Minibinder variants against a Caudoviricetes macro domain protein

The target was a macro domain-containing protein from unclassified Caudoviricetes.

Target sequence: MILKHERLSYKRGLVGNEIFMFTANSTIRANGNLVMGAGCAKSVRDFYQGIDKQFGDKIVNLQEFNTTFVKWKEQWIGAFQTKLHWQKESPLYLVRDGVEKLTRIANERPQWIFHLPCPAVNHGGQSVDDVLPLLEQLPNNVIVYSDK

Starting binder sequence: MDEEAILRALKSIIKRQLAETAREAGESQGGGEDDRLARRMDELYLMLIAVRRMIEEVRRAKRQ

In silico complex, binder last:
Amino acid sequence: MILKHERLSYKRGLVGNEIFMFTANSTIRANGNLVMGAGCAKSVRDFYQGIDKQFGDKIVNLQEFNTTFVKWKEQWIGAFQTKLHWQKESPLYLVRDGVEKLTRIANERPQWIFHLPCPAVNHGGQSVDDVLPLLEQLPNNVIVYSDK
Amino acid sequence: MDEEAILRALKSIIKRQLAETAREAGESQGGGEDDRLARRMDELYLMLIAVRRMIEEVRRAKRQ
């Protein structure tokens, strides 16, 4: 993986082979929408209106968990699941599972570039020192963003 | 008995229960119910990881 010491901005435009990712929980509101109420998830929801329903459908209708992708108009957006319940801290086993899946996906698509905020460290309650070693297996077409 | 078919059925049950629990978490009134639902989600997810790995092992054994 490539580490950048800056915050990922969702306002910049994407080239067609780039994917923005955000860190997500698996909590579903009564209307079927994924809870995207804070942090980078809120930024994604605000910028890509309606995307919380698309991610909710992945869980409710397809029972797909962790490292899921939806197409919003002409752009691919990915959810990296760091929590199951939105109120709880991020367990490292979940980060590990998400990295295993993203590694497979990124290796299968070497021409794509994945932009991932460092998982589990802000609202997730994990230290950067515990998370970064788990991310080292990610291929170099994954760019991890950490402002810490 | 087809071991892989049994494991795929178990995986499907776990995934449905996870999705159902995810909806319950979104409707929770807080407090102890949130803690119980979070534990259930963790347990179900850990079982999902284990079942996925068991399926991979069965498939590997078939490929030689």
């Amino acid at each position: 993986m490539i580490l950048k010491h800056e915050r990922l901005s969702y306002k910049r435009g994407l080239v067609g082979n780039e994917i923005f990712m955000f860190t997500a929980n698996s909590t579903i509101r009564a209307n079927g929408n994924l809870v995207m109420g804070a942090g980078c998830a809120k930024s994604v929801r605000d910028f890509y209106q309606g995307i919380d329903k698309q991610f909710g459908d992945k869980i409710v209708n397809l029972q797909e968990f962790n490292t899921t992708f939806v197409k919003w108009k002409e752009q691919w957006i990915g959810a990296f699941q760091t929590k199951l319940h939105w109120q709880k801290e991020s367990p490292l086993y979940l980060v590990r599972d998400g990295v295993e899946k993203l590694t497979r996906i990124a290796n299968e698509r070497p021409q794509w570039i994945f932009h991932l905020p460092c998982p589990a460290v802000n609202h997730g309650g994990q230290s950067v020192d515990d998370v970064l070693p788990l991310l080292e297996q990610l291929p170099n077409n994954v760019i991890v963003y950490s402002d810490k | 008995m087809d071991e892989e078919a049994i494991l795929r059925a178990l995986k499907s049950i776990i995934k449905r229960q996870l999705a159902e629990t995810a909806r319950e978490a979104g409707e929770s009134q807080g407090g102890g119910e949130d803690d119980r639902l979070a534990r259930r989600m963790d347990e179900l997810y850990l079982m999902l990881i284990a079942v996925r790995r068991m399926i991979e092992e069965v498939r590997r054994a078939k490929r030689q």

All structures and binding effects described here were computed, not measured.

The first variant carried M41Q in binder helix 2, where Met41 lay against the target's Ser26, Leu84 and His85. Against its parent, the starting design, the swap was predicted to leave binding about unchanged, and it was not kept. Gln41 retained only Leu84, suggesting that methionine's other contacts were dispensable.

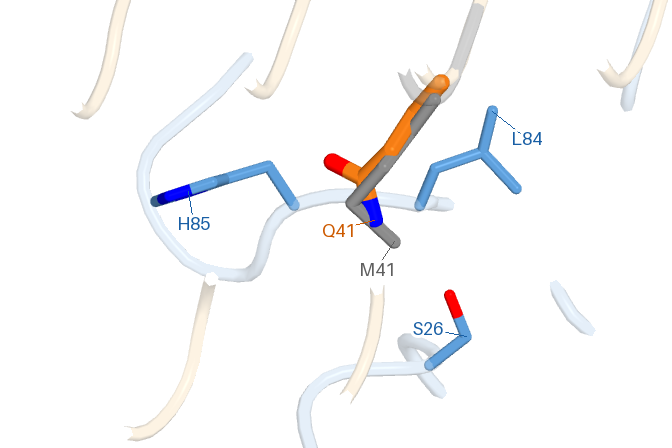
M41Q beside target Ser26, Leu84 and His85, with the old side chain gray, the new one orange and target residues blue. These views use one predicted model apiece and draw its polar contacts as dashes; some don't hold up in repeat predictions, and the text doesn't count them.

L18A and A22L in helix 1 were combined with E27L in the loop. Leu18 rested on target Phe65, Ala22 made a backbone hydrogen bond with target Ile28, and Glu27 grazed target Ala30. With the parent as the baseline, predicted affinity fell sharply. No reliable binding pose emerged. Lost hydrophobic cover on Phe65 or crowding at the close backbone contact could have been responsible.

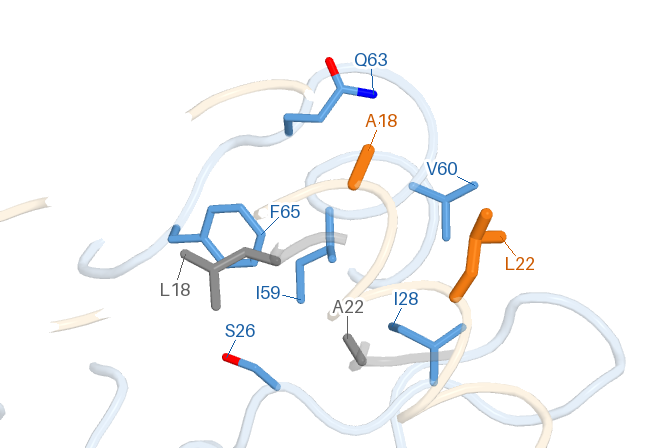
A22L and L18A laid onto the parent's pose, near target Ser26, Ile28 and Phe65.

D34R replaced a helix 2 aspartate that touched and hydrogen-bonded to target His85. The variant was a weaker predicted hit than the parent. Arg34 still touched His85 but moved its hydrogen bond to target Gln87, while binder Ala19 lost target Ile59 and binder Met41 lost His85. The longer side chain may have shifted how the binder sat.

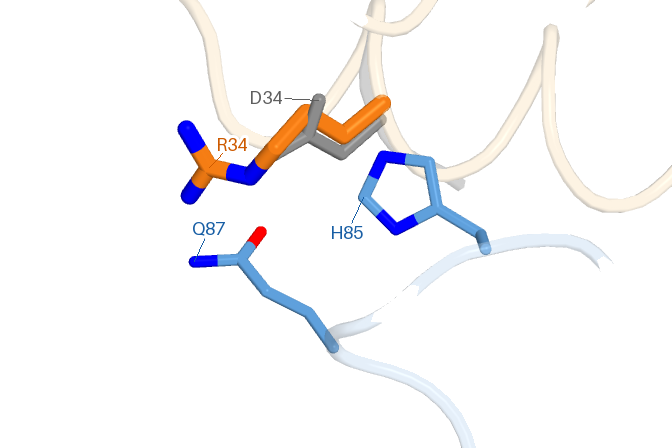
D34R with target His85 and Gln87.

K15A, Y45V and L46F came together. Lys15 hydrogen-bonded to the backbone of target Gln63, and Leu46 leaned on target Tyr93. Tyr45 nestled among the target's Phe65, Leu84, Tyr93, Leu94 and Asp97, hydrogen-bonding to Asn66 and Asp97. Relative to the parent, computed binding deteriorated greatly. The complex could not be modelled with confidence. Valine can supply neither tyrosine's broad ring nor its hydroxyl, making Y45V a likely but unproven cause.

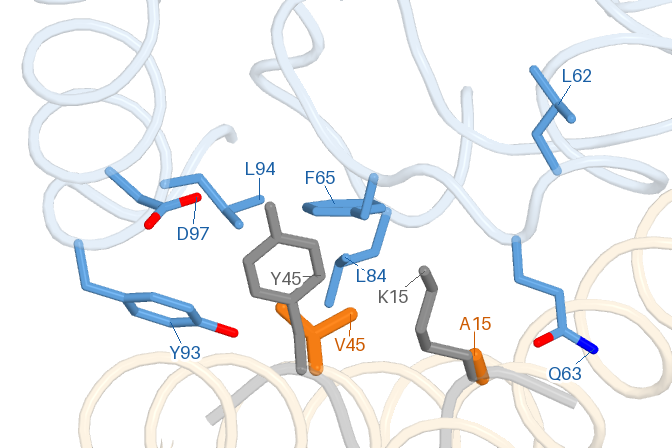
Y45V and K15A, with target residues including Gln63, Phe65, Tyr93 and Asp97.

The next variant combined A19V, A38S and M41Q. Ala19 touched target Ile59, Ala38 touched target His85 and Lys88, and Met41 had its original contacts. Here the swaps raised predicted binding, and the variant became the parent. Val19 reached the target's Ile59, Gln63 and Phe65, Ser38 kept Lys88, and Gln41 kept Leu84. Binder Ala25 also settled against target Thr27 and His85. Valine plausibly filled a largely hydrophobic patch better than alanine, though its effect was not isolated.

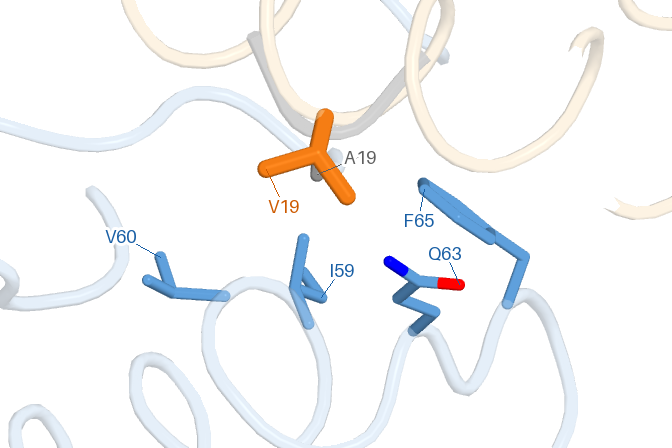
A19V among target Ile59, Val60, Gln63 and Phe65.

A22K, D35L and L37F altered the alanine bonded to the backbone of target Ile28, an aspartate salt-bridged to target Lys88, and a leucine that brushed target His85. Calculations indicated that the set strongly disfavored complex formation compared with the parent. It gave no dependable pose. Leucine cannot form the salt bridge, and lysine may have been too bulky for position 22.

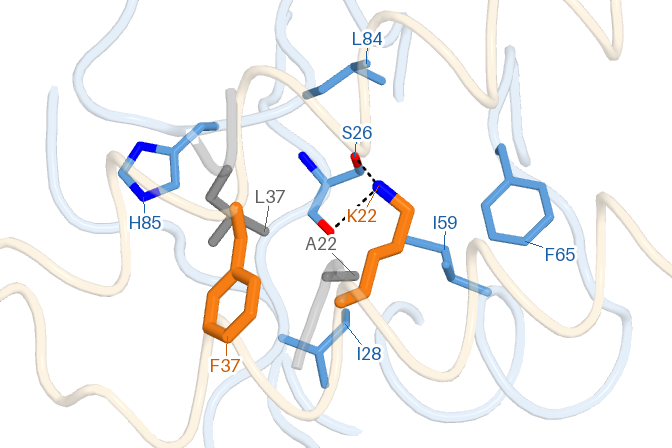
A22K and L37F, with target residues including Ser26, Ile28, Leu84 and His85.

D34R was tried on the new parent, where Asp34 still hydrogen-bonded to target His85. The swap was predicted to leave the binder about as good as that parent, and was not kept. Arg34 again touched His85 and bonded to target Gln87, this time with no losses elsewhere, so one hydrogen bond may simply have replaced another.

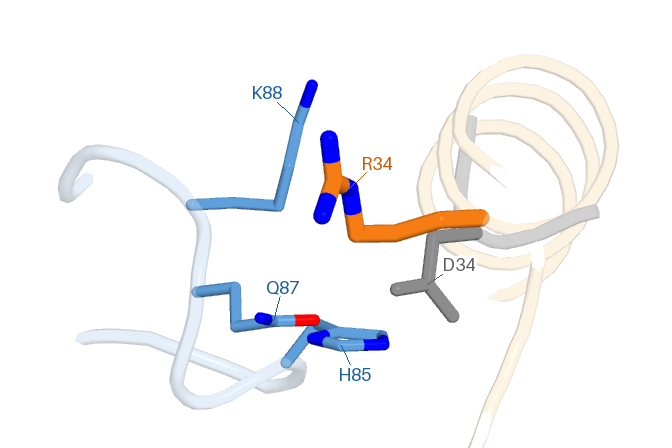
D34R near target His85, Gln87 and Lys88.

R16H, D34Q and D42V were made together. Arg16 skimmed target Gln63, while Asp34 and Asp42 hydrogen-bonded to target His85 and Tyr93, respectively. Taking the parent as the baseline, modelled affinity dropped steeply. The binder's placement became uncertain. Valine cannot accept a hydrogen bond from Tyr93 through its side chain, which offered one possible explanation.

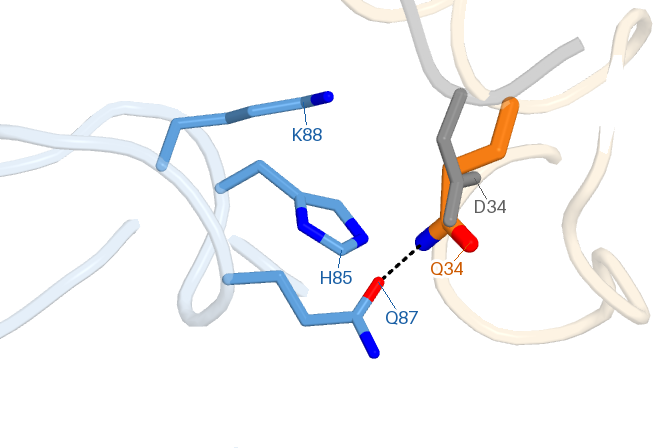
D34Q near target His85, Gln87 and Lys88.

L37N changed the helix 2 leucine that only brushed target His85. This variant was predicted to be a hit comparable to the parent, which stayed in place. Asn37 made no lasting contact with the target, so the leucine had probably contributed little.

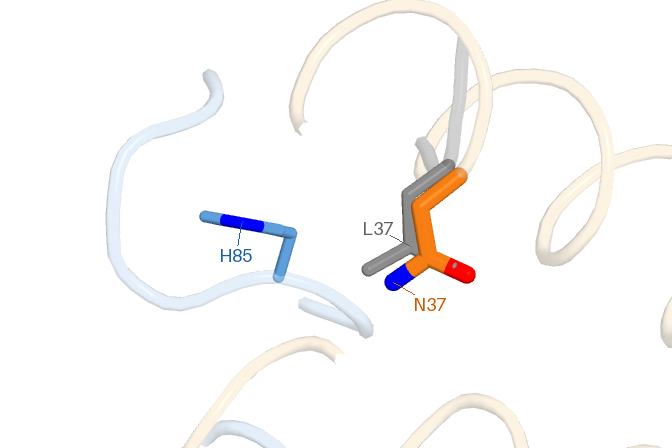
L37N beside target His85.

R16L, V19Y and D42L replaced the arginine near target Gln63, the valine against target Ile59, Gln63 and Phe65, and the aspartate bonded to target Tyr93. Predicted binding deteriorated severely relative to the parent. No trustworthy complex was obtained. Tyrosine may have overfilled the valine's space, and position 42 again lost its hydrogen-bonding group.

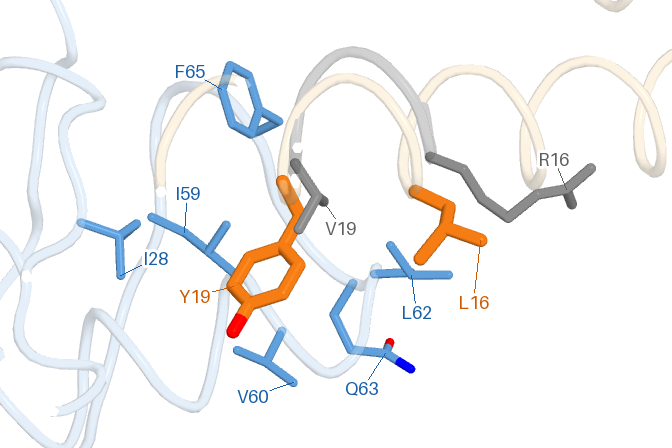
V19Y and R16L, with target residues including Ile59, Val60, Gln63 and Phe65.

L18F enlarged the helix 1 leucine resting on target Phe65. Here a single swap lowered computed binding far below the parent's. Phe18 reached target Ser26 and Leu84 as well as Phe65, and binder Lys15 and Leu48 also met Phe65. However, binder Val19 lost target Gln63, and binder Ala25 lost target Thr27 and His85. The ring probably wedged helix 1 out of position despite making more contacts itself.

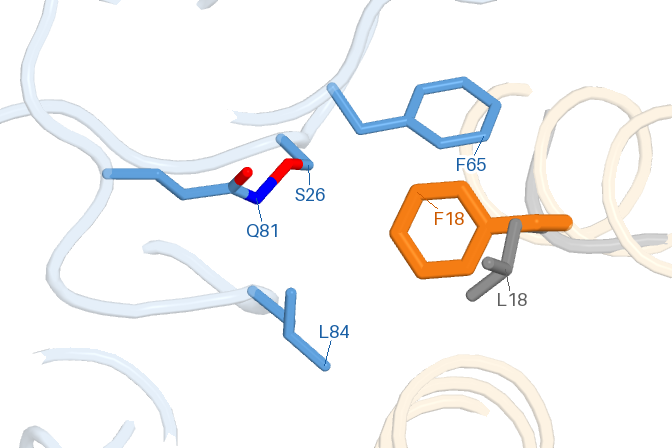
L18F among target Ser26, Phe65, Gln81 and Leu84.

K15I, A22V and L46F changed the residues that met the target's Gln63, Ile28 and Tyr93, respectively. The calculations indicated that complex formation was heavily disfavored relative to the parent. The model did not settle on a credible pose. Branched valine may have obstructed the backbone approach to Ile28, although the other two swaps could also have mattered.

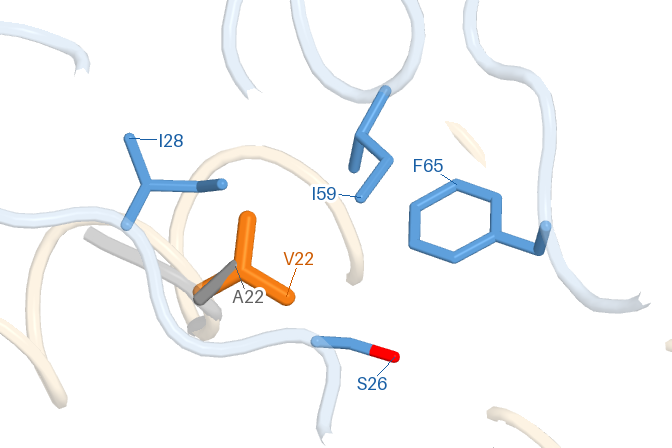
A22V near target Ser26, Ile28, Ile59 and Phe65.

V19F, S38D and I49R followed. Val19 sat against the target's Ile59, Gln63 and Phe65, Ser38 against its Lys88, and Ile49 against its Asp97. The swaps were predicted to leave a far poorer binder than the parent. No convincing binding arrangement was found. Both new charges could in principle have met opposite charges, so an oversized ring at position 19 was a reasonable, though unconfirmed, suspect.

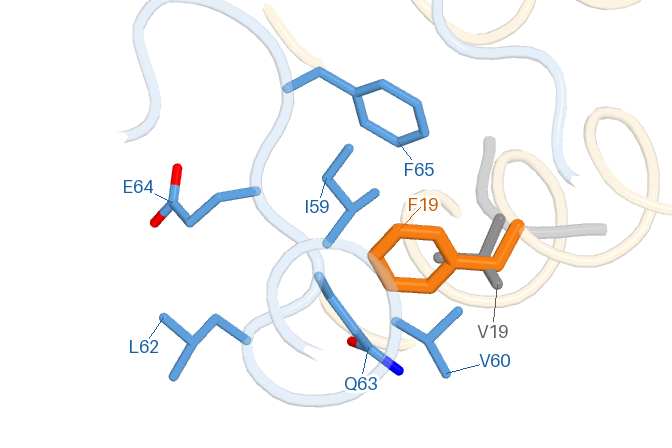
V19F, with target residues including Ile59, Val60, Gln63 and Phe65.

L18V, A22S and R23V all lay in helix 1. Leu18 touched target Phe65, Ala22 bonded to the backbone of target Ile28, and Arg23 lay across target Ile28 and Val60. With the parent as the baseline, expected affinity decreased. Val18 kept Phe65, and Ser22 kept the backbone bond while adding one to the backbone of target Ser26. Val23 no longer reached Val60, binder Ala25 lost its contacts, and binder Asp34 lost its bond to target His85. These losses apparently outweighed the new bond.

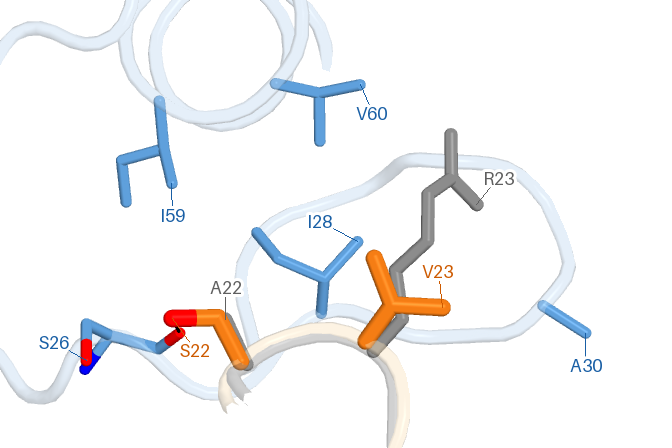
A22S and R23V, with target residues including Ser26, Ile28 and Val60.

R53Q replaced a helix 2 arginine in marginal contact with target Glu100. The variant was a comparable predicted hit to the parent and was not adopted. Gln53 had no persistent target contact, suggesting that this peripheral charge mattered little in that parent.

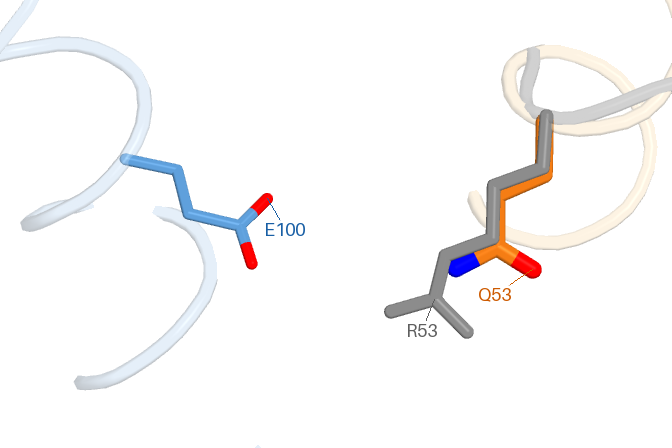
R53Q beside target Glu100.

A9E, R16Q and R52E were introduced together. Ala9 had no regular target contact, Arg16 skimmed target Gln63, and Arg52 formed a salt bridge with target Asp97. Relative to the parent, modelled binding improved, and all three swaps were carried forward. Glu9 stayed clear of the target and Gln16 remained marginal. Glu52 formed a salt bridge with target Lys101, although it sat near the like-charged Asp97. The new pairing or the binder's more negative overall charge may have helped, but no swap was tested alone.

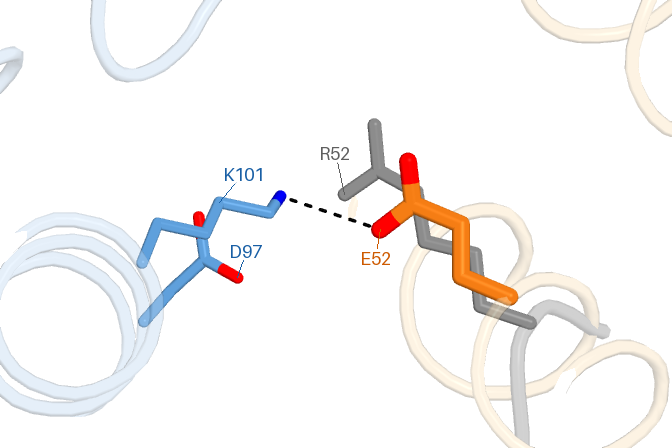
R52E with target Asp97 and Lys101.

Q41V changed the helix 2 glutamine lying against target Leu84. Here predicted binding fell far below that of the parent. The variant could not be placed reliably on the target. Since methionine and glutamine were both tolerated, the position probably needed a long, flexible side chain, whereas valine is short, branched and less suited to a helix.

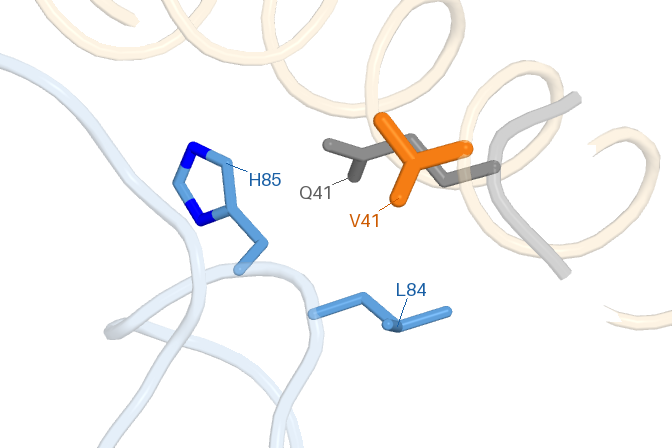
Q41V near target Leu84 and His85.

D34R was tested on this parent too, again replacing the aspartate bonded to target His85. The calculations indicated that it favored complex formation, and it was kept. Arg34 hydrogen-bonded to target Gln87 and lay against His85 and now also Lys88, while binder Gln29 gained a hydrogen bond to His85. Holding both Gln87 and His85 may explain the gain, but the contacts did not reveal why this arose only in this background.

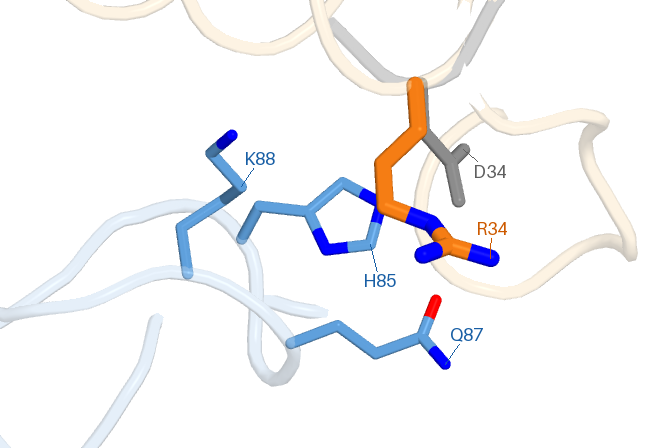
D34R with target His85, Gln87 and Lys88.

That variant was the best overall and was predicted to bind far better than the start, with a confidently modelled interface. It carried A9E, R16Q, A19V, D34R, A38S, M41Q and R52E.

Final binder sequence: MDEEAILRELKSIIKQQLVETAREAGESQGGGERDRLSRRQDELYLMLIAVERMIEEVRRAKRQ

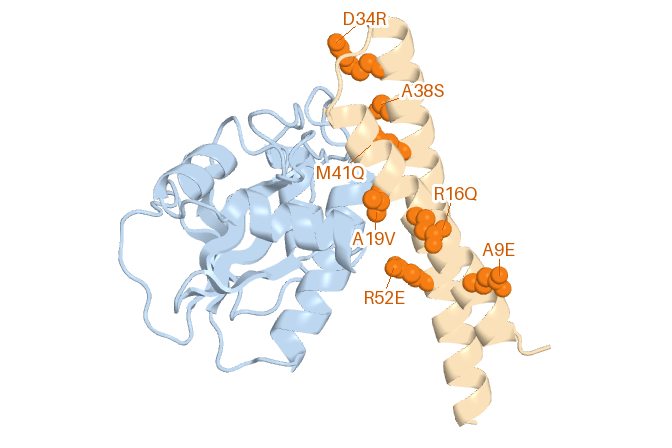
The final complex, with the target pale blue, the binder pale orange and side chains that differ from the start as orange spheres.

In binder helix 1, the predictions favored moderately sized hydrophobic residues against the target's Ile59 and Phe65, namely Leu18 and Val19. They also favored a small Ala22 where the backbone met target Ile28, with Lys15 and Arg23 reaching target Gln63 and Val60 on either side.

In helix 2, the favored designs kept Tyr45 among the target's Phe65, Leu84, Tyr93 and Leu94, a long, flexible residue at position 41, and Asp42 bonded to Tyr93. Around this core, Asp35 paired with target Lys88 and Glu52 with target Lys101. Arg34 was favored only after the other swaps were in place, and binder positions 37 and 53 tolerated neutral polar residues.

The predictions argued most directly against phenylalanine at binder position 18 and valine at 41. Aromatic rings at 19, bulky residues at 22, and hydrophobic replacements for Asp42 or Tyr45 also looked unfavorable, though each was seen only alongside other swaps.